# Questions on a Two-Helix Binder for a DUF6265 Domain-Containing Protein

The target is a bacterial DUF6265 domain-containing protein, with the sequence MKTFIIIAFILKGFVLTTNAYTQSEKELEPKLENITWISGNWKGEAFGGQTEENWSKPSGGSMMATFKLINDGSVTFYEIEVIREVNNTLVLQLKHFNNKLEGWETKDETVDFPLKRITKNKVEFEGMTFENISPNEMNVYVGVKHKDGTVETVKFNYKRDKCN

The binder at the outset is a 64-residue miniprotein: MLRAHAERIKAEMDSMIDDMEKKAGNDEEKRKQIAKFRLLMSQMFDKYVEELEEDEEEEEDEDD

Predicted starting complex, target first:
């Protein structure tokens, strides 16, 4: 008797909370129209410097971006990134360039992050996740695997740049 | 050619990160962030080298 009474009160409060959480976890179709909140100009801080990330709106089955790291007033390196609709899923691909735009990866190679799932506020790729915090705030998480098998997460907290 | 390219990229990456560390000096928070960057870039490089080694092995098998 006593246990059931306690459970009943908890379940009423939990039901309200559960409905909100359940709605936020629904998986969406792997289409660029479901991740448009990534588009825009973003500024953050990482690696002892400033980071800038600029994402286009979807067009031609692709979203394209540039990334740069700025240390002590100058660019340290660039990335060029795309998210493509391919084979009924998405893939994020990137290449690295030094501060003179000389590429690291050979012409036929990219660093690829296949899609795992999309929900209303999260796009999960293998090793990279985008999280929609608000209209003007986004997080990007990149996983780094140590040799001992432990995983460290690098977080980019981005604020939308409203300078036109 | 591929091995020489990989060695050049490794040297360039290390030089870039070493310069970042030098500029950070005794700033412990910057040094921690640069250490995270070194780990990430090392991971990207290791994946690249692994792919190059796989391609090299396939070419040798086809020649035999």

Every structure and every effect on binding described here is computed, not measured; plausible as they may look, they remain predictions.

## Around V144 and V111

In what direction, if any, would L40A together with M44I move binding of the starting design, our first incumbent, to the target?

In no direction: L40A plus M44I is predicted to leave binding about where it was, so the starting design stays the incumbent. Both residues sit on the binder's second helix. L40 rests against the target's V144, while A40 only grazes V144 and F47. M44 touches target residues H96, V111 and F113, and I44 keeps only V111. Elsewhere, binder H5 reaches T106, K30 forms a salt bridge with D72, and M41 lets go of H96. These gains may offset the nonpolar contact lost with the smaller side chains.

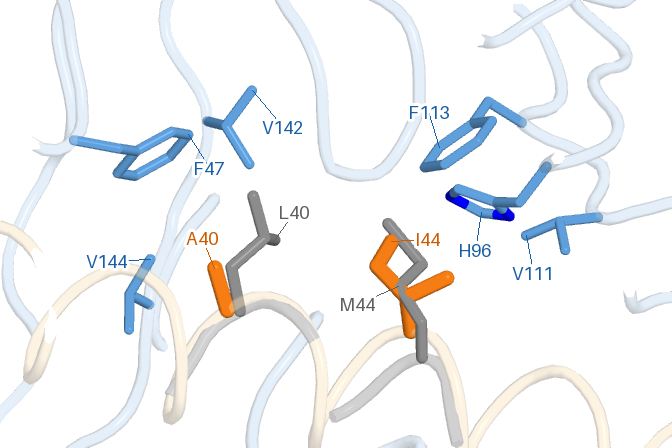
Old side chains in gray and new ones in orange show L40A and M44I beside the target's F47, H96, V111, F113, V142 and V144 in blue. The close-ups each come from a single predicted structure, whose polar contacts are dashed; the discussion ignores those that don't recur across predictions.

We would like to know whether the incumbent with Q33E and M44I should be considered a downgrade.

No, an upgrade: Q33E with M44I is predicted to bind better, and this design becomes the incumbent. Q33, on the second helix, lies against the target's F47. E33 keeps that contact and adds a hydrogen bond to F47's backbone. I44 holds H96 and V111 but gives up F113. H5 again touches T106, K30 again pairs with D72, and binder E12 is no longer crowded by the like charge of E102. The extra hydrogen bond may help, but the two replacements arrive together and neither can be credited alone.

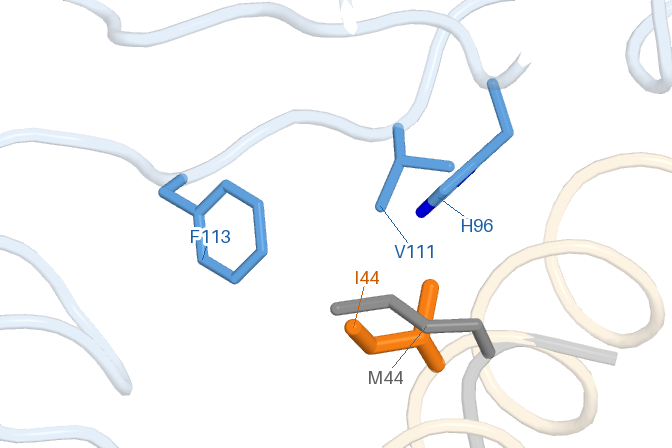
M44I is shown with the target's H96, V111 and F113.

## From W104 to F47

Claim: a design with E12I and K30E binds the target about as well as the incumbent. True or false?

False; E12I with K30E is predicted to bind worse, and the incumbent stays. E12, on the first helix, hydrogen-bonds to the target's N98 and W104. K30, early in the second helix, holds a salt bridge with D72. The model settles on no reliable placement for the new side chains, so their contacts are unknown. One likely reason is chemical: isoleucine's side chain cannot hydrogen-bond, and glutamate carries the wrong charge to pair with D72. The two effects cannot be separated.

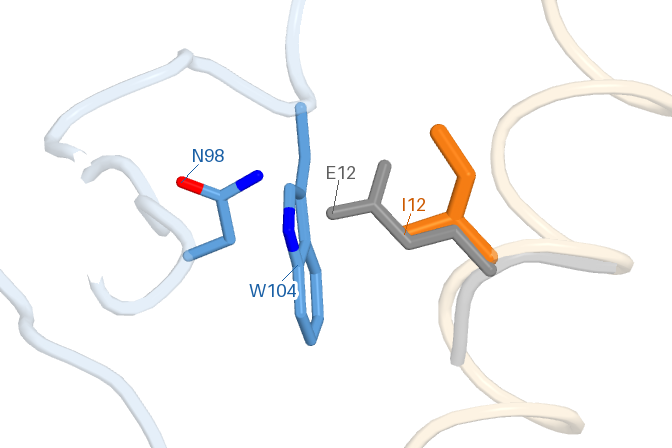
E12I is shown with the target's N98 and W104.

What is the verdict on E33N combined with K47S?

Detrimental: E33N and K47S together are predicted to weaken binding, so the incumbent is unchanged. Both positions are on the second helix. E33 touches the target's F47 and hydrogen-bonds to its backbone; K47 lies against V111 and hydrogen-bonds to the backbone of D112. Neither replacement has a dependable modelled position. Asparagine and serine are both polar but shorter than the residues they replace, so lost reach is a reasonable guess, though the pair does not show which loss matters more.

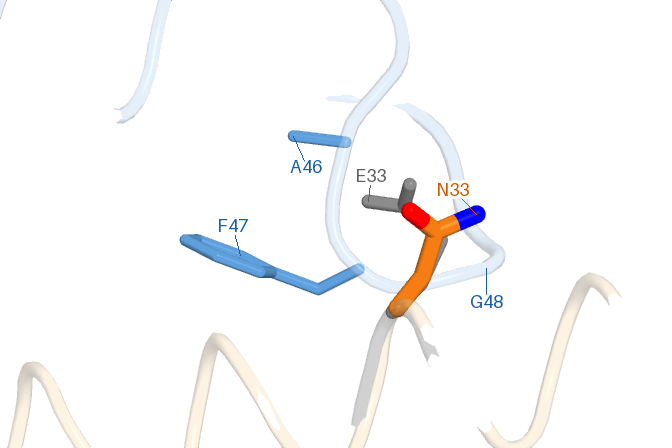
E33N is shown with the target's A46, F47 and G48.

Someone worries that E12Q and F37V might wreck binding. Should they?

Yes, binding is predicted to become far worse with E12Q and F37V, and the incumbent holds. On the first helix, E12 hydrogen-bonds to the target's N98 and W104. On the second, F37 sits against F47, L69 and F77. The new side chains have no trustworthy placement. Valine is smaller than phenylalanine and lacks its aromatic ring, so it probably fills less of the space beside those three nonpolar residues. Because E12Q comes along with it, the size of the drop cannot be pinned on F37V alone.

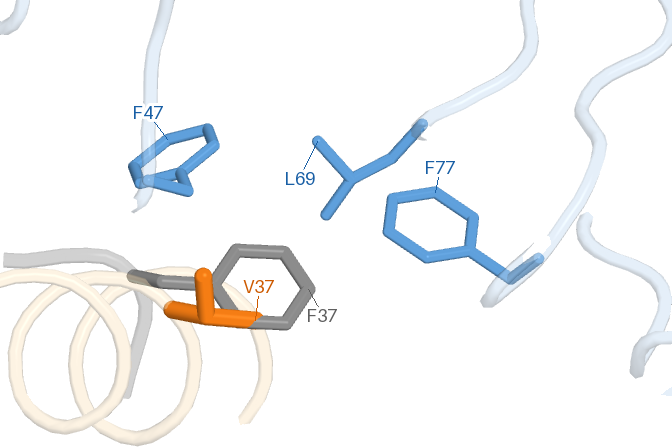
F37V is shown with the target's F47, L69 and F77.

## The acidic stretch from E105 to E109

In what direction, if any, would Y48L and D55K move binding?

Upward: Y48L with D55K is predicted to improve binding, and the design carrying both is the new incumbent. These positions lie toward the far end of the second helix. Y48 touches the target's E105 and E109 and hydrogen-bonds to the backbone of T106; L48 keeps only E105. D55 sits near E109, which has the same charge, whereas K55 forms a salt bridge with D108. Other contacts shift as well: K23 reaches D72, K30 trades its salt bridge with D72 for contact with G48, I44 and K47 leave V111, and E12 is again near E102. The change from negative to positive at position 55 suits this acidic stretch and may outweigh the losses, but the replacements are not tested apart.

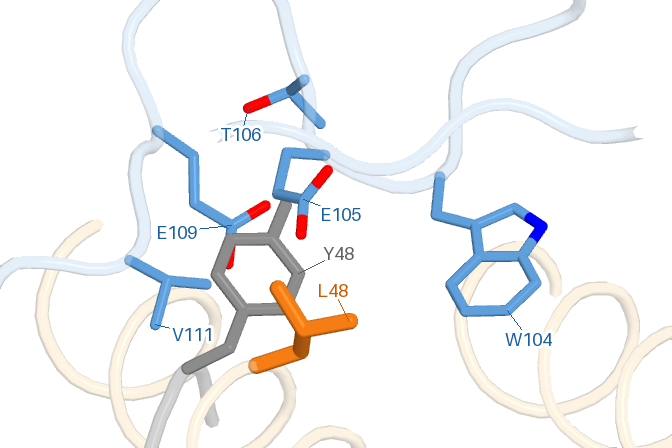
Y48L is shown with the target's W104, E105, T106, E109 and V111.

We would like to know whether the variant with L40M and E51R should be considered a downgrade from the incumbent.

No, essentially a lateral move: L40M plus E51R is predicted to bind about equally well, and the incumbent stays. On the second helix, L40 rests against the target's V144, while M40 spreads over F47, V142 and V144. E51 sits near the like-charged E109; R51 lies against E109 without that repulsion. Q43 also gains contact with K145. All of this looks favorable on paper, and the contacts do not explain why no gain is predicted.

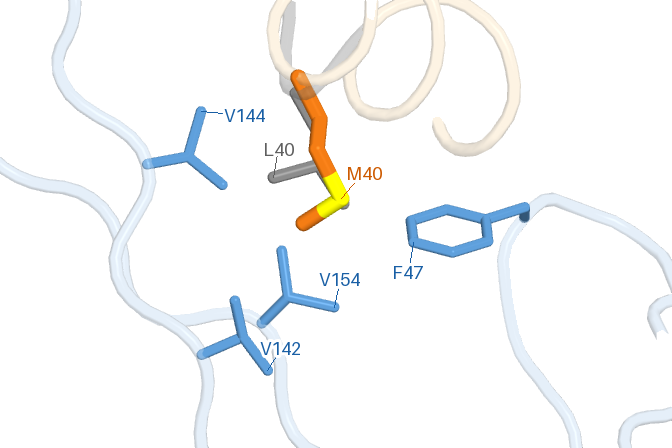
L40M is shown with the target's F47, V142, V144 and V154.

Claim: replacing E33L, F37K and I44V together leaves the design level with the incumbent. True or false?

False; the variant with E33L, F37K and I44V is predicted to bind far worse, and the incumbent remains. All three positions are on the second helix. In the incumbent, E33 touches the target's F47, F37 sits against F47 and F77, and I44 lies on H96. None of the new side chains has a reliable modelled position. A charged lysine is a poor substitute for an aromatic ring beside two phenylalanines, which may be part of the problem, but three changes at once leave the shares unknown.

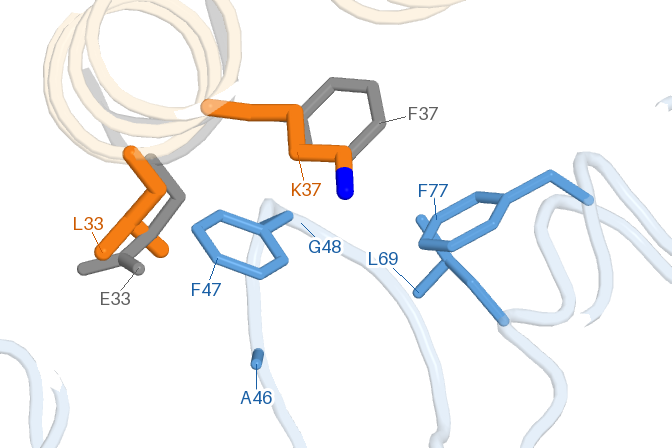
E33L and F37K are shown with the target's A46, F47, G48, L69 and F77.

What is the verdict on S42A with E51R?

Beneficial: S42A and E51R together are predicted to strengthen binding, and they enter the incumbent. Both are on the second helix. Neither S42 nor A42 makes lasting contact with the target. E51 sits near like-charged E109; R51 lies against E109 and hydrogen-bonds to the backbone of T110. K23 also gains a hydrogen bond to the backbone of N71, and E33 regains the one to the backbone of F47. Arginine's positive charge suits E109, yet the same E51R beside L40M brought no predicted gain, so its own contribution stays open.

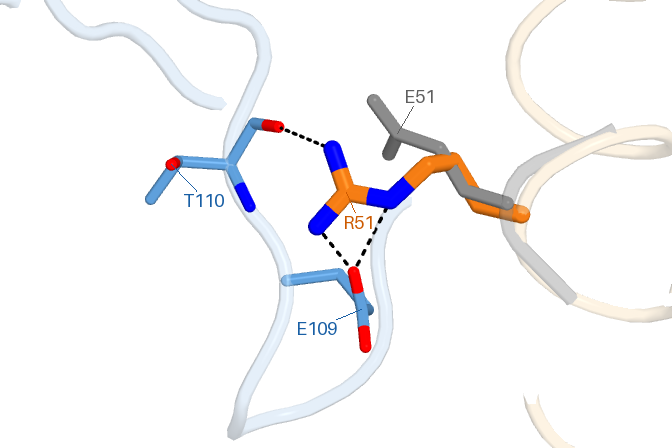
E51R is shown with the target's E109 and T110.

Should we worry that Q43R and R51A might wreck binding?

No, Q43R with R51A seems to leave binding alone; the prediction is about equal, and the incumbent stands. On the second helix, Q43 hydrogen-bonds to the backbone of the target's K145, while R43 lies against V144 instead. A51 still touches E109 but loses the hydrogen bond to T110's backbone, and K36 loses contact with E152. The contacts do not explain why these losses carry no predicted cost. R43 may be compensating, or R51 may matter less than its contacts suggest.

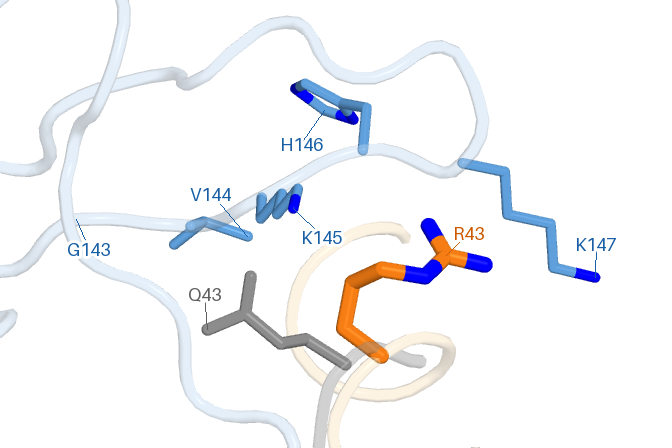
Q43R is shown with the target's G143, V144, K145, H146 and K147.

## N98, W104 and the H146 strand

In what direction, if any, would E12D, F45I and K47L move binding?

Upward: E12D, F45I and K47L together are predicted to improve binding, and all three join the incumbent. On the first helix, E12 sits near like-charged E102, while D12 hydrogen-bonds to the target's N98 and W104 and touches both. On the second, F45 makes no lasting contact, but I45 rests against W104; position 47 has no lasting contact before or after. R8 also gains a hydrogen bond to the backbone of G103, and M41 reaches F77. L40 swaps F47 for V142, M13 leaves W104, and E33 loses its hydrogen bond to F47's backbone. Aspartate keeps the acid group on a shorter side chain, which may suit N98 while easing the crowding with E102. No single replacement is isolated.

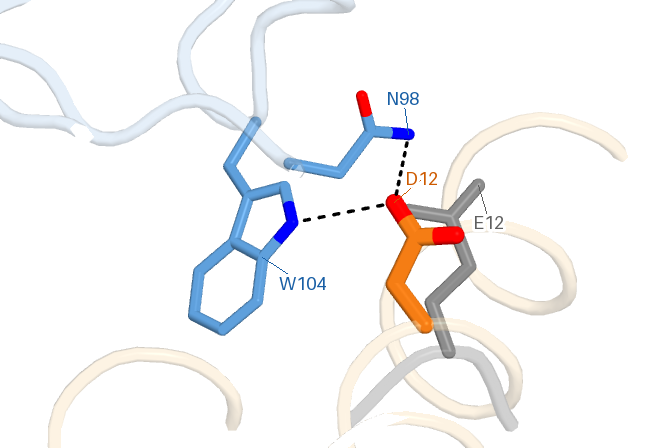
E12D is shown with the target's N98 and W104.

We would like to know whether R8K and L39F make the design a downgrade from the incumbent.

Yes, a large downgrade: R8K with L39F is predicted to bind far worse, so neither is kept. On the first helix, R8 hydrogen-bonds to the backbone of the target's G103, while K8 forms a salt bridge with E102. On the second, L39 touches V144 and H146, but the bulkier F39 keeps only H146. M13 regains W104, D12 loses its contact and hydrogen bond there, and L40 leaves V142. Phenylalanine's size may disturb the fit near V144, though the contacts do not fully account for so large a fall.

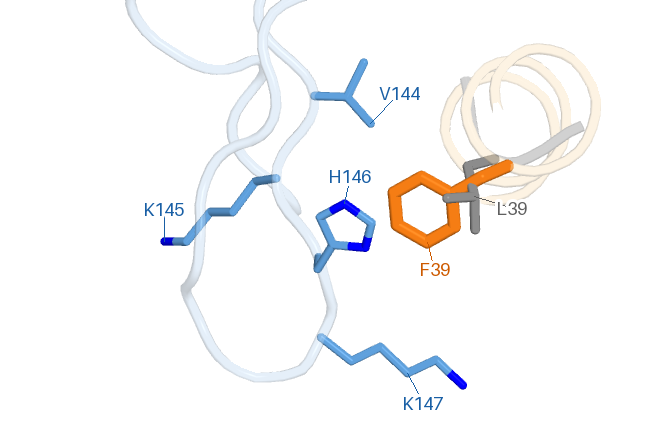
L39F is shown with the target's V144, K145, H146 and K147.

Claim: a design with K30L and K36H binds about as well as the incumbent. True or false?

False; K30L with K36H is predicted to bind worse, and the incumbent stays. Both positions are on the second helix. L30 touches the target's G48 just as K30 does. K36 has a salt bridge with E152, which H36 replaces with a hydrogen bond while also touching V154. E33 gains hydrogen bonds to the backbones of F47 and G48, and M20 loses T76. Leucine has no charge and histidine is often neutral, so lost positive charge may matter here, but the pair leaves that unproven.

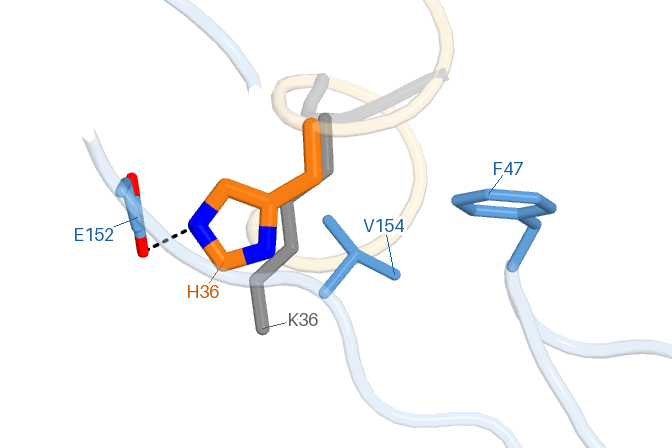
K36H is shown with the target's F47, E152 and V154.

What is the verdict on A6L, I9V and L39R together?

Detrimental: A6L, I9V and L39R are predicted to weaken binding, and none is carried forward. On the first helix, position 6 makes no lasting contact either way, and V9 still rests against the target's W104 as I9 does. On the second, R39 keeps H146 but loses V144. M13 gains W104, yet R8 loses its hydrogen bond to G103's backbone, and D12 loses those to N98 and W104. The missing hydrogen bonds are a plausible cause, though no one replacement can be blamed.

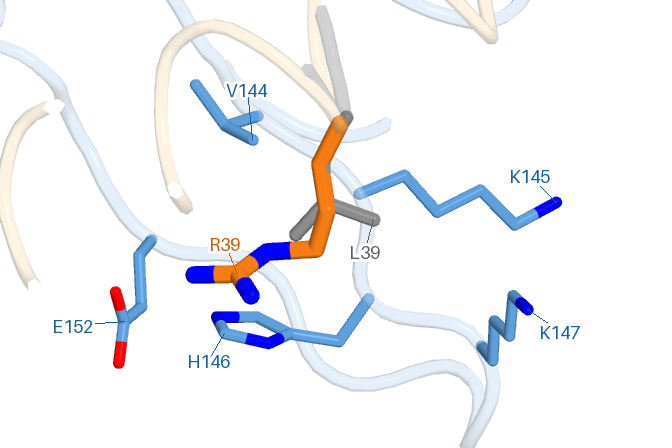
L39R is shown with the target's V144, K145, H146, K147 and E152.

Should we worry that L39R, L40A and Q43P might wreck binding?

No, L39R, L40A and Q43P together are predicted to enhance it, and the incumbent now carries all three. They lie close together on the second helix. L39 touches the target's V144 and H146; R39 keeps H146 and forms a salt bridge with E152. L40 rests on V142 and V144, while A40 moves to F47. Q43 gives up its hydrogen bond to K145's backbone, and P43 lies against V144, K145 and H146. D46 gains a salt bridge with K147, E33 touches G48, and K30 leaves it. Arginine's charge is well matched to E152, but L39R also appeared in the weaker design just before, so its value seems to depend on its companions.

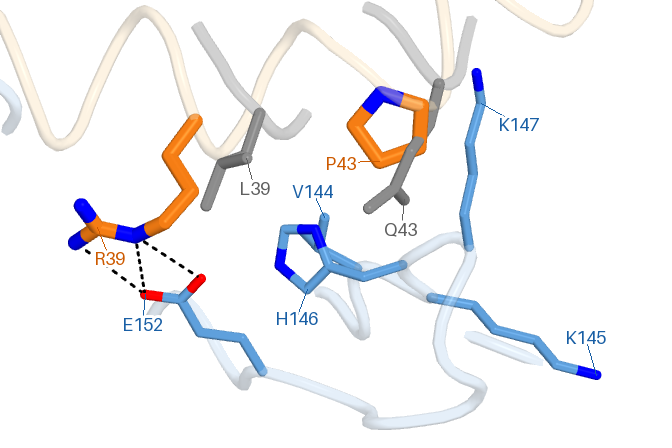
L39R and Q43P are shown with the target's V144, K145, H146, K147 and E152.

In what direction, if any, would E21R and K36V move binding?

In no direction: E21R with K36V is predicted to leave binding about the same, and the incumbent is kept. Position 21, on the first helix, has no lasting contact with the target before or after. On the second, K36 touches F47, and so does V36. K23 gains N71 and K30 gains G48, while A40 leaves F47, P43 leaves H146, and D46 keeps its salt bridge with K147 but sits less closely against it. Valine is nonpolar and can still rest against F47, which may be why losing the lysine costs little here.

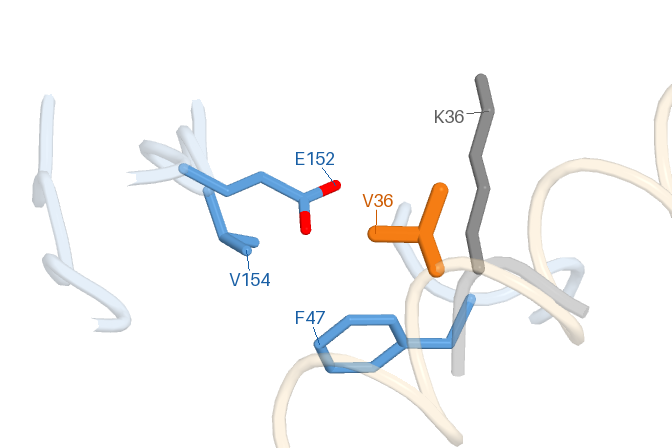
K36V is shown with the target's F47, E152 and V154.

## The assembled interface

The best design overall is therefore the incumbent carrying L39R, L40A and Q43P on top of the earlier gains, predicted to bind far better than the starting design: MLRAHAERIKADMDSMIDDMEKKAGNDEEKRKEIAKFRRAMAPIIDLLVERLEEKEEEEEDEDD

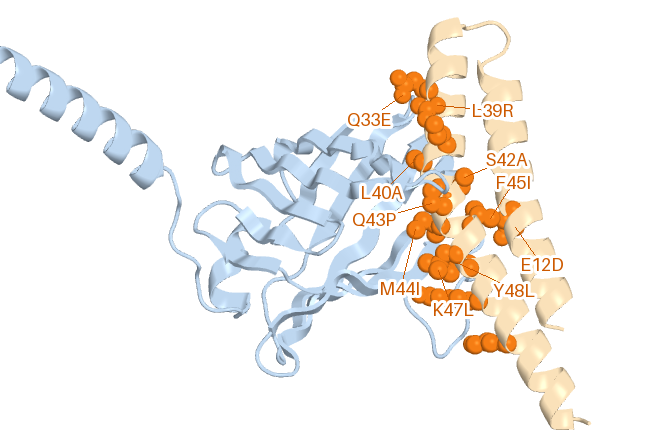
The whole final complex has the target in pale blue and the binder in pale orange, with side chains that differ from the start as orange spheres.

## What this target wants from a binder

The predictions favor a nonpolar core with charges matched around it. At position 37, they favor keeping phenylalanine against F47, L69 and F77: both designs that replaced it, with valine or lysine, fell far behind, though never with that change alone. I9, M16 and M41 supply further nonpolar contact around W104, joined by I45.

At position 12, a short acid near N98 and W104 looks best. Aspartate appears in an improved design, while isoleucine and glutamine appear in weaker ones. Position 33 favors glutamate, which can touch F47 and hydrogen-bond to its backbone; asparagine and leucine both came with losses.

Charge should oppose charge. Lysine at 30 suits D72, lysine at 55 suits D108 and E109, and arginine at 39 can pair with E152, provided its neighbors suit it. Arginine at 51 fits E109, but its benefit is less certain, since alanine there, alongside Q43R, was predicted to do about as well. Positions 36, 40 and 43 appear more tolerant, depending on what surrounds them.

What to avoid, on these predictions, is removing the ring at 37, placing acids beside D72 or E109, or putting a bulky phenylalanine at 39. Since most replacements were tried in company, these remain preferences to test, not rules.